# A nanobody against a Butyrivibrio barstar-domain protein

A tyrosine on a β-strand of the target sits at the center of this site, surrounded by residues from all three CDR loops of the starting nanobody. The target is a barstar (barnase inhibitor) domain-containing protein from an unclassified Butyrivibrio. All structures and binding effects here are computed; none are measured.

Target sequence: MTVISTIQRTTTRALNYCMSHEDQTMGQVFYIDLTGISSKEELQALLTKELPLPDYYGSNLDALYDVLTEQGEGWNLIFYNVTKITVDMENYLTKLQKMCKNAANECDNLQIRFFP

Starting nanobody: QVQLVETGGGLVQAGGSLRLSCAASGRTGIFAFMAWFRQAPGTEREFVALIHYRGIPVYADSVKGRFVISRDNDKNMAYLQMNSLKSEDTAIYYCGAKESSRSGDVNNPNEYDYWGQGTQVTVSS

Here is the predicted structure of the unmutated complex.
């Protein structure tokens, strides 16, 4: 597992895996349909299906944060139909959005957007 | 059988505008994704813009703010409005279409099931 030892927010770019030391690589774009998602397990199965997650993926938001910040360089994630998630999932969706915002703040070349 | 036909290419002066159209035939439903790629001589086919059937677009950084992709699902059409054209925009523009809503990396041309023949855009100084 590659360790992101230090993200220097104001100085050196060379040691940050989320900084594009391979920025000539093609950006990856994924669209993720949240229609009808009614449980954490369904959401995690969807993510595993749509994203190239590692075999060791732990199927939770902390695990997703680690993947996004460690391996998500150049990713562009688009969650859509977010209003078609079930009411029971609203708190989990809020946690997902907050985690995604934090991950994108750590990585200049990671974009995550949510659409209704 | 599905066919994609691009129109609207041509010669235009730098700073000008063109509107490309892509007409899809041979399918009664809509495509999950439609996209524009371009290729200049001696280069690989380069992503320009894509649009999901819900109308949510993604643009290459080089065209963001200048190009607008749109689609008409009822007519099975995609459009690329190209404004503030630069000489660097000179290329053959290809329309691509992807049937499956399972995304994969839609920035990758290999994700697209059908391609048009392309239309030439030439931007002169």
């Amino acid at each position: 597992m590659t360790v992101i030892s230090t993200i220097q927010r104001t100085t050196t770019r060379a040691l940050n895996y989320c900084m594009s030391h391979e920025d000539q690589t093609m950006g990856q774009v994924f669209y993720i349909d949240l229609t009808g998602i009614s449980s954490k397990e369904e959401l995690q199965a969807l993510l595993t299906k749509e994203l190239p997650l590692p075999d060791y993926y732990g199927s939770n938001l902390d695990a997703l944060y680690d993947v996004l910040t460690e391996q998500g360089e150049g990713w562009n994630l688009i969650f859509y139909n977010v209003t078609k998630i079930t009411v029971d999932m609203e708190n989990y969706l809020t946690k997902l959005q907050k985690m995604c915002k934090n991950a994108a703040n750590e990585c200049d070349n990671l974009q995550i957007r949510f659409f209704p | 059988q599905v066919q994609l036909v691009e129109t609207g290419g041509g010669l235009v002066q730098a700073g000008g505008s063109l509107r490309l159209s892509c007409a899809a035939s041979g399918r009664t439903g809509i495509f999950a994704f439609m996209a524009w790629f371009r290729q200049a001589p001696g280069t690989e086919r380069e992503f320009v813009a894509l649009i999901h059937y819900r109308g949510i677009p993604v643009y290459a950084d080089s065209v963001k703010g200048r190009f607008v992709i749109s689609r008409d699902n009822d007519k099975n059409m995609a459009y690329l409005q190209m404004n503030s054209l630069k000489s660097e925009d000179t290329a053959i523009y290809y329309c691509g279409a992807k049937e499956s809503s399972r995304s994969g990396d839609v920035n990758n041309p290999n994700e697209y099931d059908y391609w048009g023949q392309g239309t030439q855009v030439t931007v002169s100084s």

Numbering runs sequentially along each chain, not by an antibody scheme. Every mutation is in the nanobody, and each mutant is built on and compared with the baseline, the best design so far.

## 1. D105N

Asp105 in CDR3 rests against target Gln28 and Phe30 and hydrogen-bonds to the Val29 backbone. Predicted affinity is essentially unchanged, so the baseline stays. Asparagine keeps all these contacts, suggesting that they do not need a negative charge.

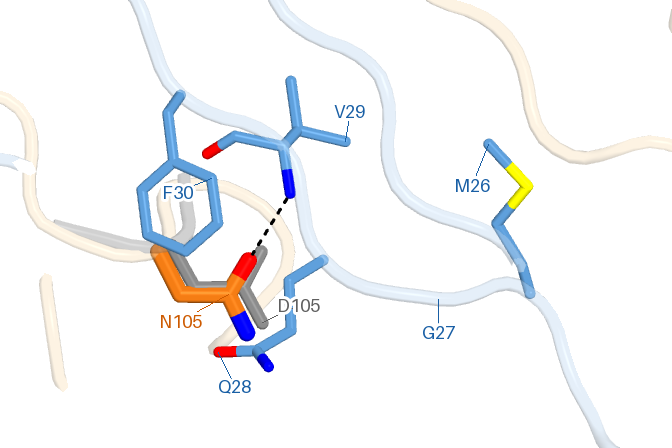
D105N beside target Met26 through Phe30, with the old side chain gray, the new one orange and target residues blue. Dashes in these pictures mark polar contacts in a single prediction; the discussion ignores those that don't recur across predictions.

## 2. F33Y/R54S/V58R

Phe33 in CDR1 touches target Tyr31, and Val58 in CDR2 touches Val29 and Tyr31. Nanobody Arg54 lies against target Tyr80, near Lys84, and hydrogen-bonds to Asn81 and the Pro116 backbone.

The result is a large predicted loss, with no reliable binding mode. A charged arginine may suit the hydrophobic contact at 58 poorly, but the three effects cannot be separated.

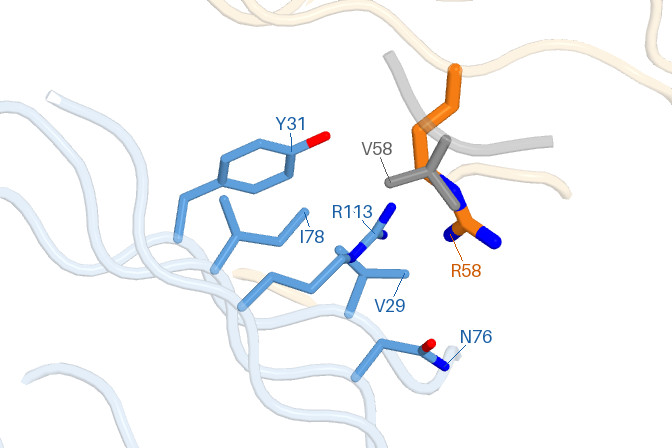
V58R with target Val29, Tyr31, Asn76, Ile78 and Arg113.

## 3. R54S/S101P/D105N

Arg54 holds its positive charge near target Lys84, Ser101 in CDR3 has no steady contact, and Asp105 meets target Gln28 through Phe30. Predicted affinity increases, and all three mutations enter the baseline.

Ser54 still touches target Tyr80, while Asn105 now hydrogen-bonds to Gln28. Nanobody Gly104 gains a backbone-to-backbone hydrogen bond with target Val29, although His52 loses its bond to Tyr80. Relief of charge repulsion or stiffening of the loop by proline could contribute, but neither is tested alone.

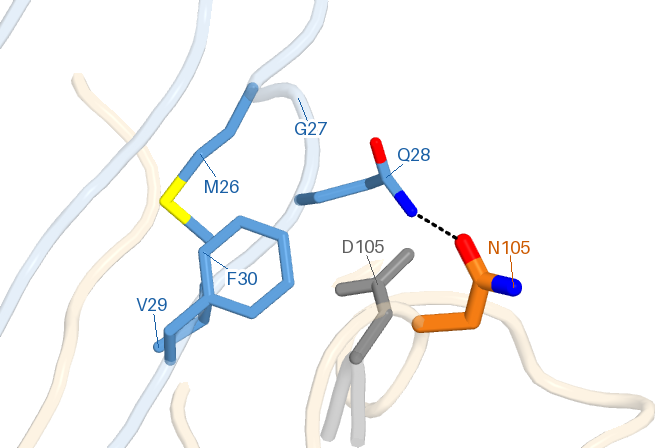
D105N with target Met26 through Phe30.

## 4. F33L/V58A/N107F

Phe33 contacts target Tyr31, while Val58 spans Met26, Val29 and Tyr31. Asn107 in CDR3 hydrogen-bonds to the target backbone at Met26 and Gly27. The combination is expected to reduce affinity sharply. No dependable complex emerges, perhaps because shrinking two side chains removes too much packing around Tyr31.

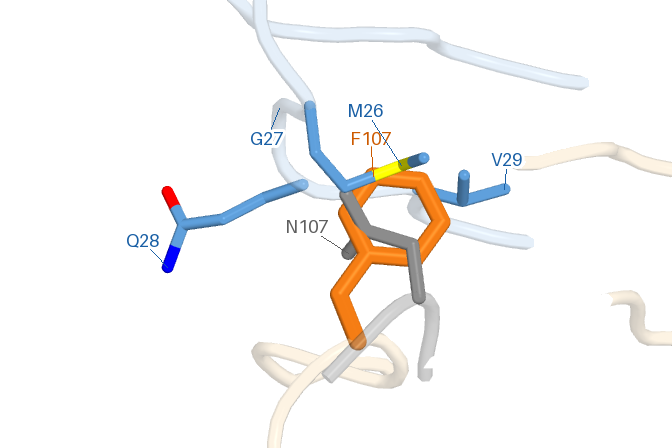
N107F with target Met26 through Val29.

## 5. P57W/N105H/N107T

Pro57 in CDR2 grazes target Tyr31, Ile78 and Arg113. Asn105 bonds to target Gln28, and Asn107 to the backbone of Met26 and Gly27. Predicted affinity holds about level, and the mutations are not kept.

Trp57 lies against target Arg113 and bonds to it through its backbone, His105 touches Gln28, and Thr107 retains the Gly27 bond. Losses, including the contact between Val58 and target Tyr31, may offset the additions.

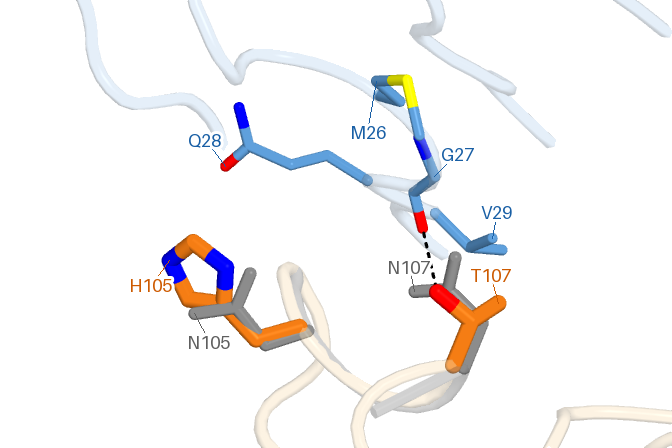
N107T and N105H with target Met26 through Val29.

## 6. L50I/Y53K/G104E

In CDR2, Leu50 presses on target Tyr31 and Tyr53 brushes Tyr80. Gly104 in CDR3 pairs with the target backbone at Val29. Predicted affinity decreases steeply.

Ile50 scarcely reaches Tyr31, Lys53 has no steady partner, and Glu104 touches target Phe30 without the Val29 bond. Both looser packing and lost backbone pairing are plausible causes.

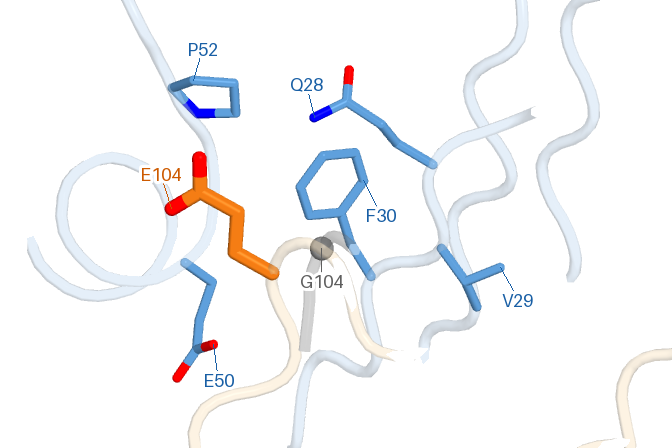
G104E with target Gln28, Val29, Phe30, Glu50 and Pro52.

## 7. G104Y

Here Gly104, the backbone partner of target Val29, changes alone. A large predicted loss follows. Tyrosine reaches target Phe30, Leu51 and Pro52, but the backbone bond disappears. Making room for a side chain probably shifts the loop away from the strand, a cost the added packing does not repay.

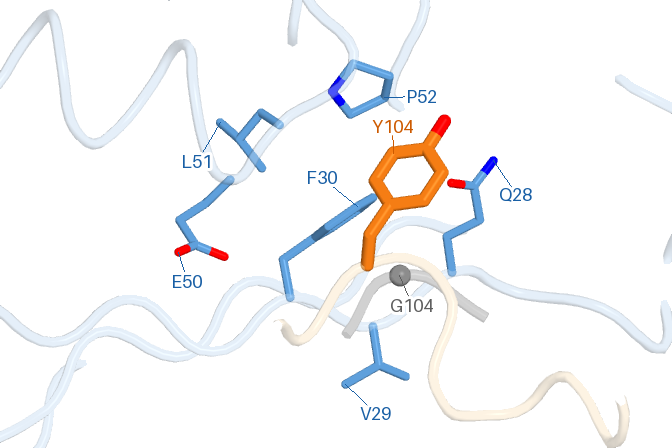
G104Y with target Gln28 through Phe30 and Glu50 through Pro52.

## 8. H52W

His52 in CDR2 contacts both Tyr31 and Tyr80 of the target. This mutation is expected to reduce affinity greatly, and the nanobody can no longer be placed with confidence. The larger indole ring likely does not fit beside the two tyrosines.

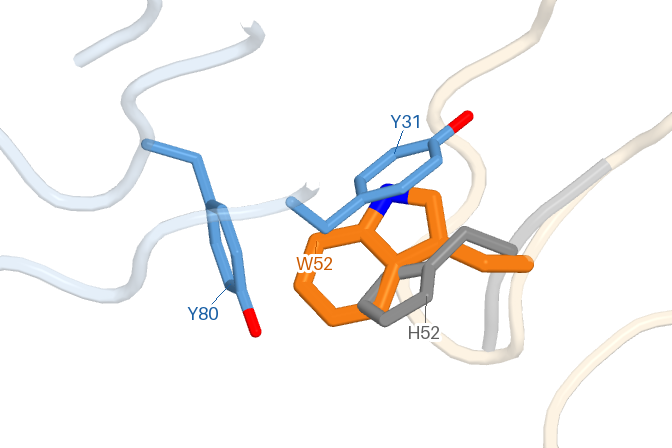
H52W laid onto the baseline pose, with target Tyr31 and Tyr80.

## 9. Y59F

Tyr59 in CDR2 only skims target Met26. There is little change in predicted affinity, and tyrosine stays. Phe59 has no lasting contact, consistent with a peripheral position where the hydroxyl matters little.

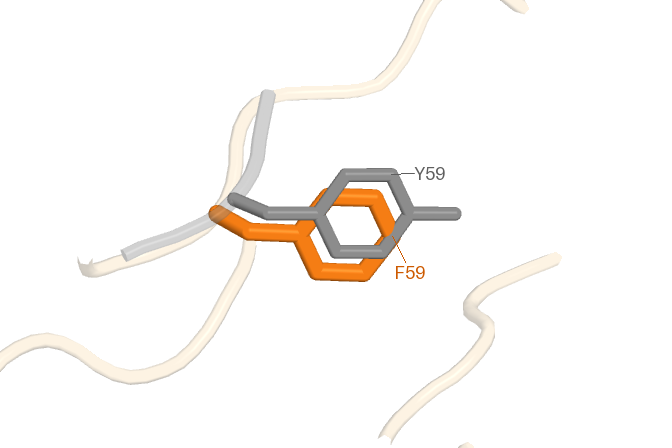
Y59F, with no target residue close enough to draw.

## 10. N107V

Asn107 touches target Met26 and hydrogen-bonds to the backbone there and at Gly27. The mutation brings a predicted gain and joins the baseline.

Val107 gives up both bonds but still packs against Met26. Nanobody Ser103 gains a bond to the target Val29 backbone, while Phe47 loses contact with Met26 and Val58 with Tyr31. A compact nonpolar group may suit methionine better, and exposed hydrogen bonds often add little because water competes for them.

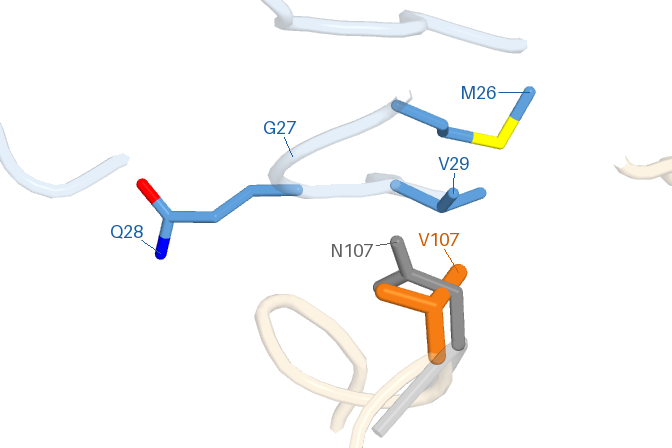
N107V with target Met26 through Val29.

## 11. L50V/I56M/V106W

Leu50 meets target Tyr31, and Val106 in CDR3 meets Val29. Ile56 in CDR2 nestles among target Tyr31, Ile78, Tyr80 and Phe115, with its backbone bonded to Tyr31.

Predicted affinity decreases drastically, and no trustworthy pose remains. Reshaping three hydrophobic contacts at once probably spoils the fit, though no single mutation can be blamed.

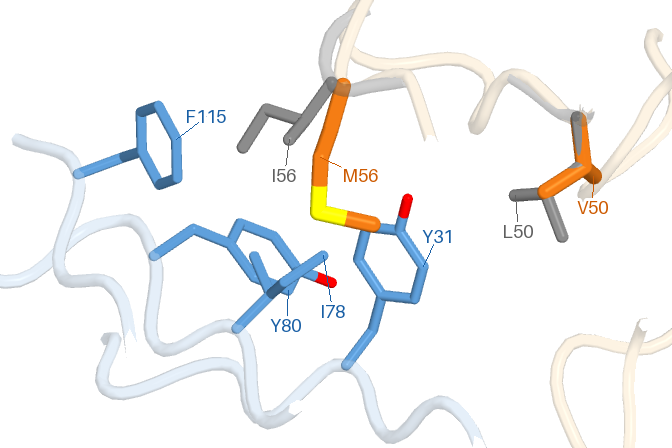
I56M and L50V laid onto the baseline pose, with target Tyr31, Ile78, Tyr80 and Phe115.

## 12. E111Y

Glu111 in CDR3 makes no steady contact with the target. The predicted loss is large. Tyr111 makes none either, yet nanobody Ser103 and Gly104 lose their bonds to the target backbone. Direct contacts at 111 do not explain this; glutamate may help hold the loop in shape.

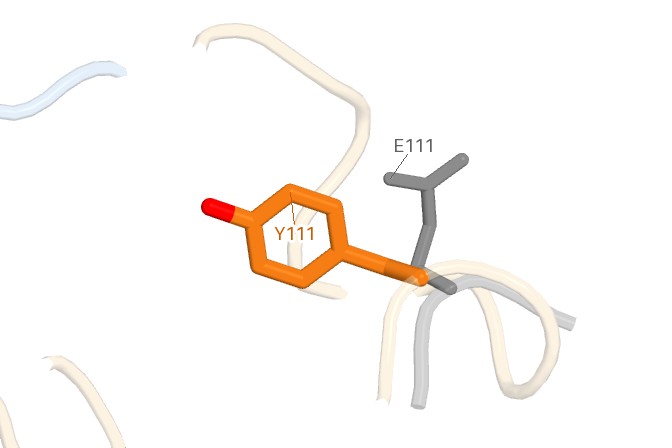
E111Y, with no target residue close enough to draw.

## 13. V106F

Val106 sits against target Val29. Phenylalanine here is expected to reduce affinity. The ring still touches Val29, but nanobody Ser103 loses its bond to that residue's backbone, suggesting that the extra bulk nudges the loop.

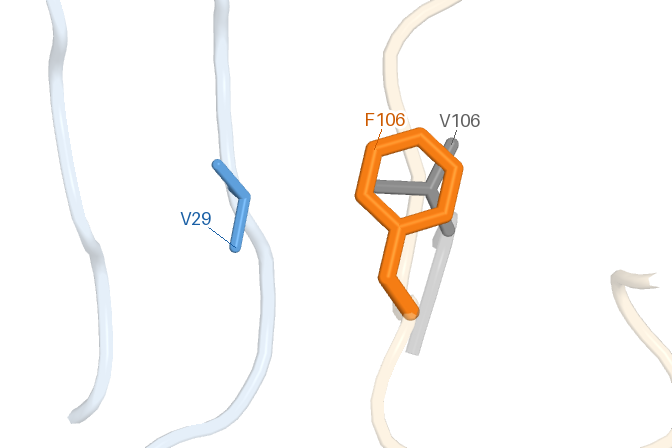
V106F with target Val29.

## 14. F33W

Phe33 leans on target Tyr31. Predicted affinity stays about the same, so phenylalanine is retained. Trp33 keeps the contact while others rearrange: nanobody His52 regains its bond to target Tyr80, but Ser54 and Ile56 stop packing there. A larger aromatic seems tolerated without net benefit.

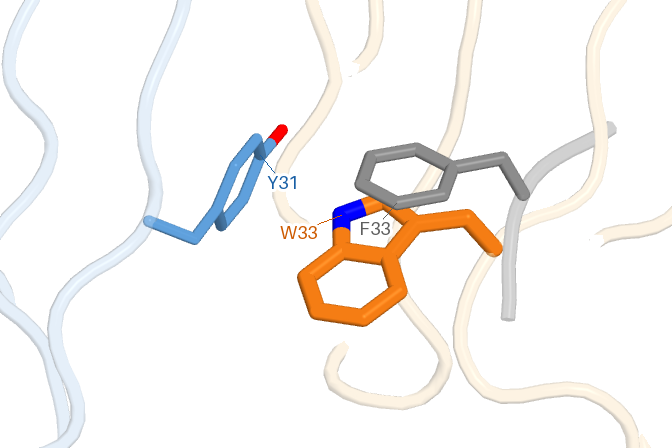
F33W with target Tyr31.

## 15. G104D

Gly104 bonds to target Val29, backbone to backbone. With aspartate, predicted affinity decreases sharply. Asp104 touches target Phe30, and its backbone bonds to Gln28 instead. Glutamate, tyrosine and aspartate all lose the Val29 pairing, which points to the presence of a side chain, more than its charge, as the likely problem.

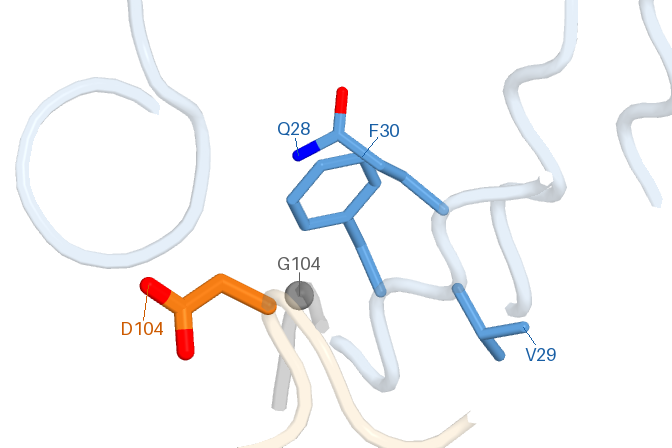
G104D with target Gln28, Val29 and Phe30.

## The final design and what the target wants

The best design by predicted affinity carries R54S/S101P/D105N/N107V, and its interface is modelled with confidence.

Final nanobody: QVQLVETGGGLVQAGGSLRLSCAASGRTGIFAFMAWFRQAPGTEREFVALIHYSGIPVYADSVKGRFVISRDNDKNMAYLQMNSLKSEDTAIYYCGAKESPRSGNVVNPNEYDYWGQGTQVTVSS

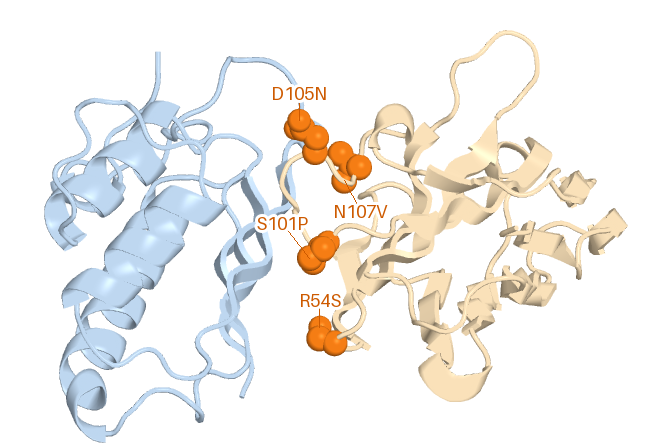
The final complex, with the target pale blue, the nanobody pale orange and side chains that differ from the start as orange spheres.

The predictions favor a snug, largely hydrophobic collar around target Tyr31, formed by nanobody Phe33, Leu50, His52 and Ile56. Position 33 accepts phenylalanine or tryptophan, whereas 52 favors histidine over tryptophan. Valines at 58, 106 and 107 cover target Met26 and Val29. Serine at 54, proline at 101 and asparagine at 105 are favored as a set.

They also favor a CDR3 that hydrogen-bonds to the target strand's backbone through Ser103 and Gly104. Avoid a side chain at 104, aromatic bulk at 106 and several simultaneous changes to the packing around Tyr31. Keep Glu111, which may support those backbone bonds without touching the target.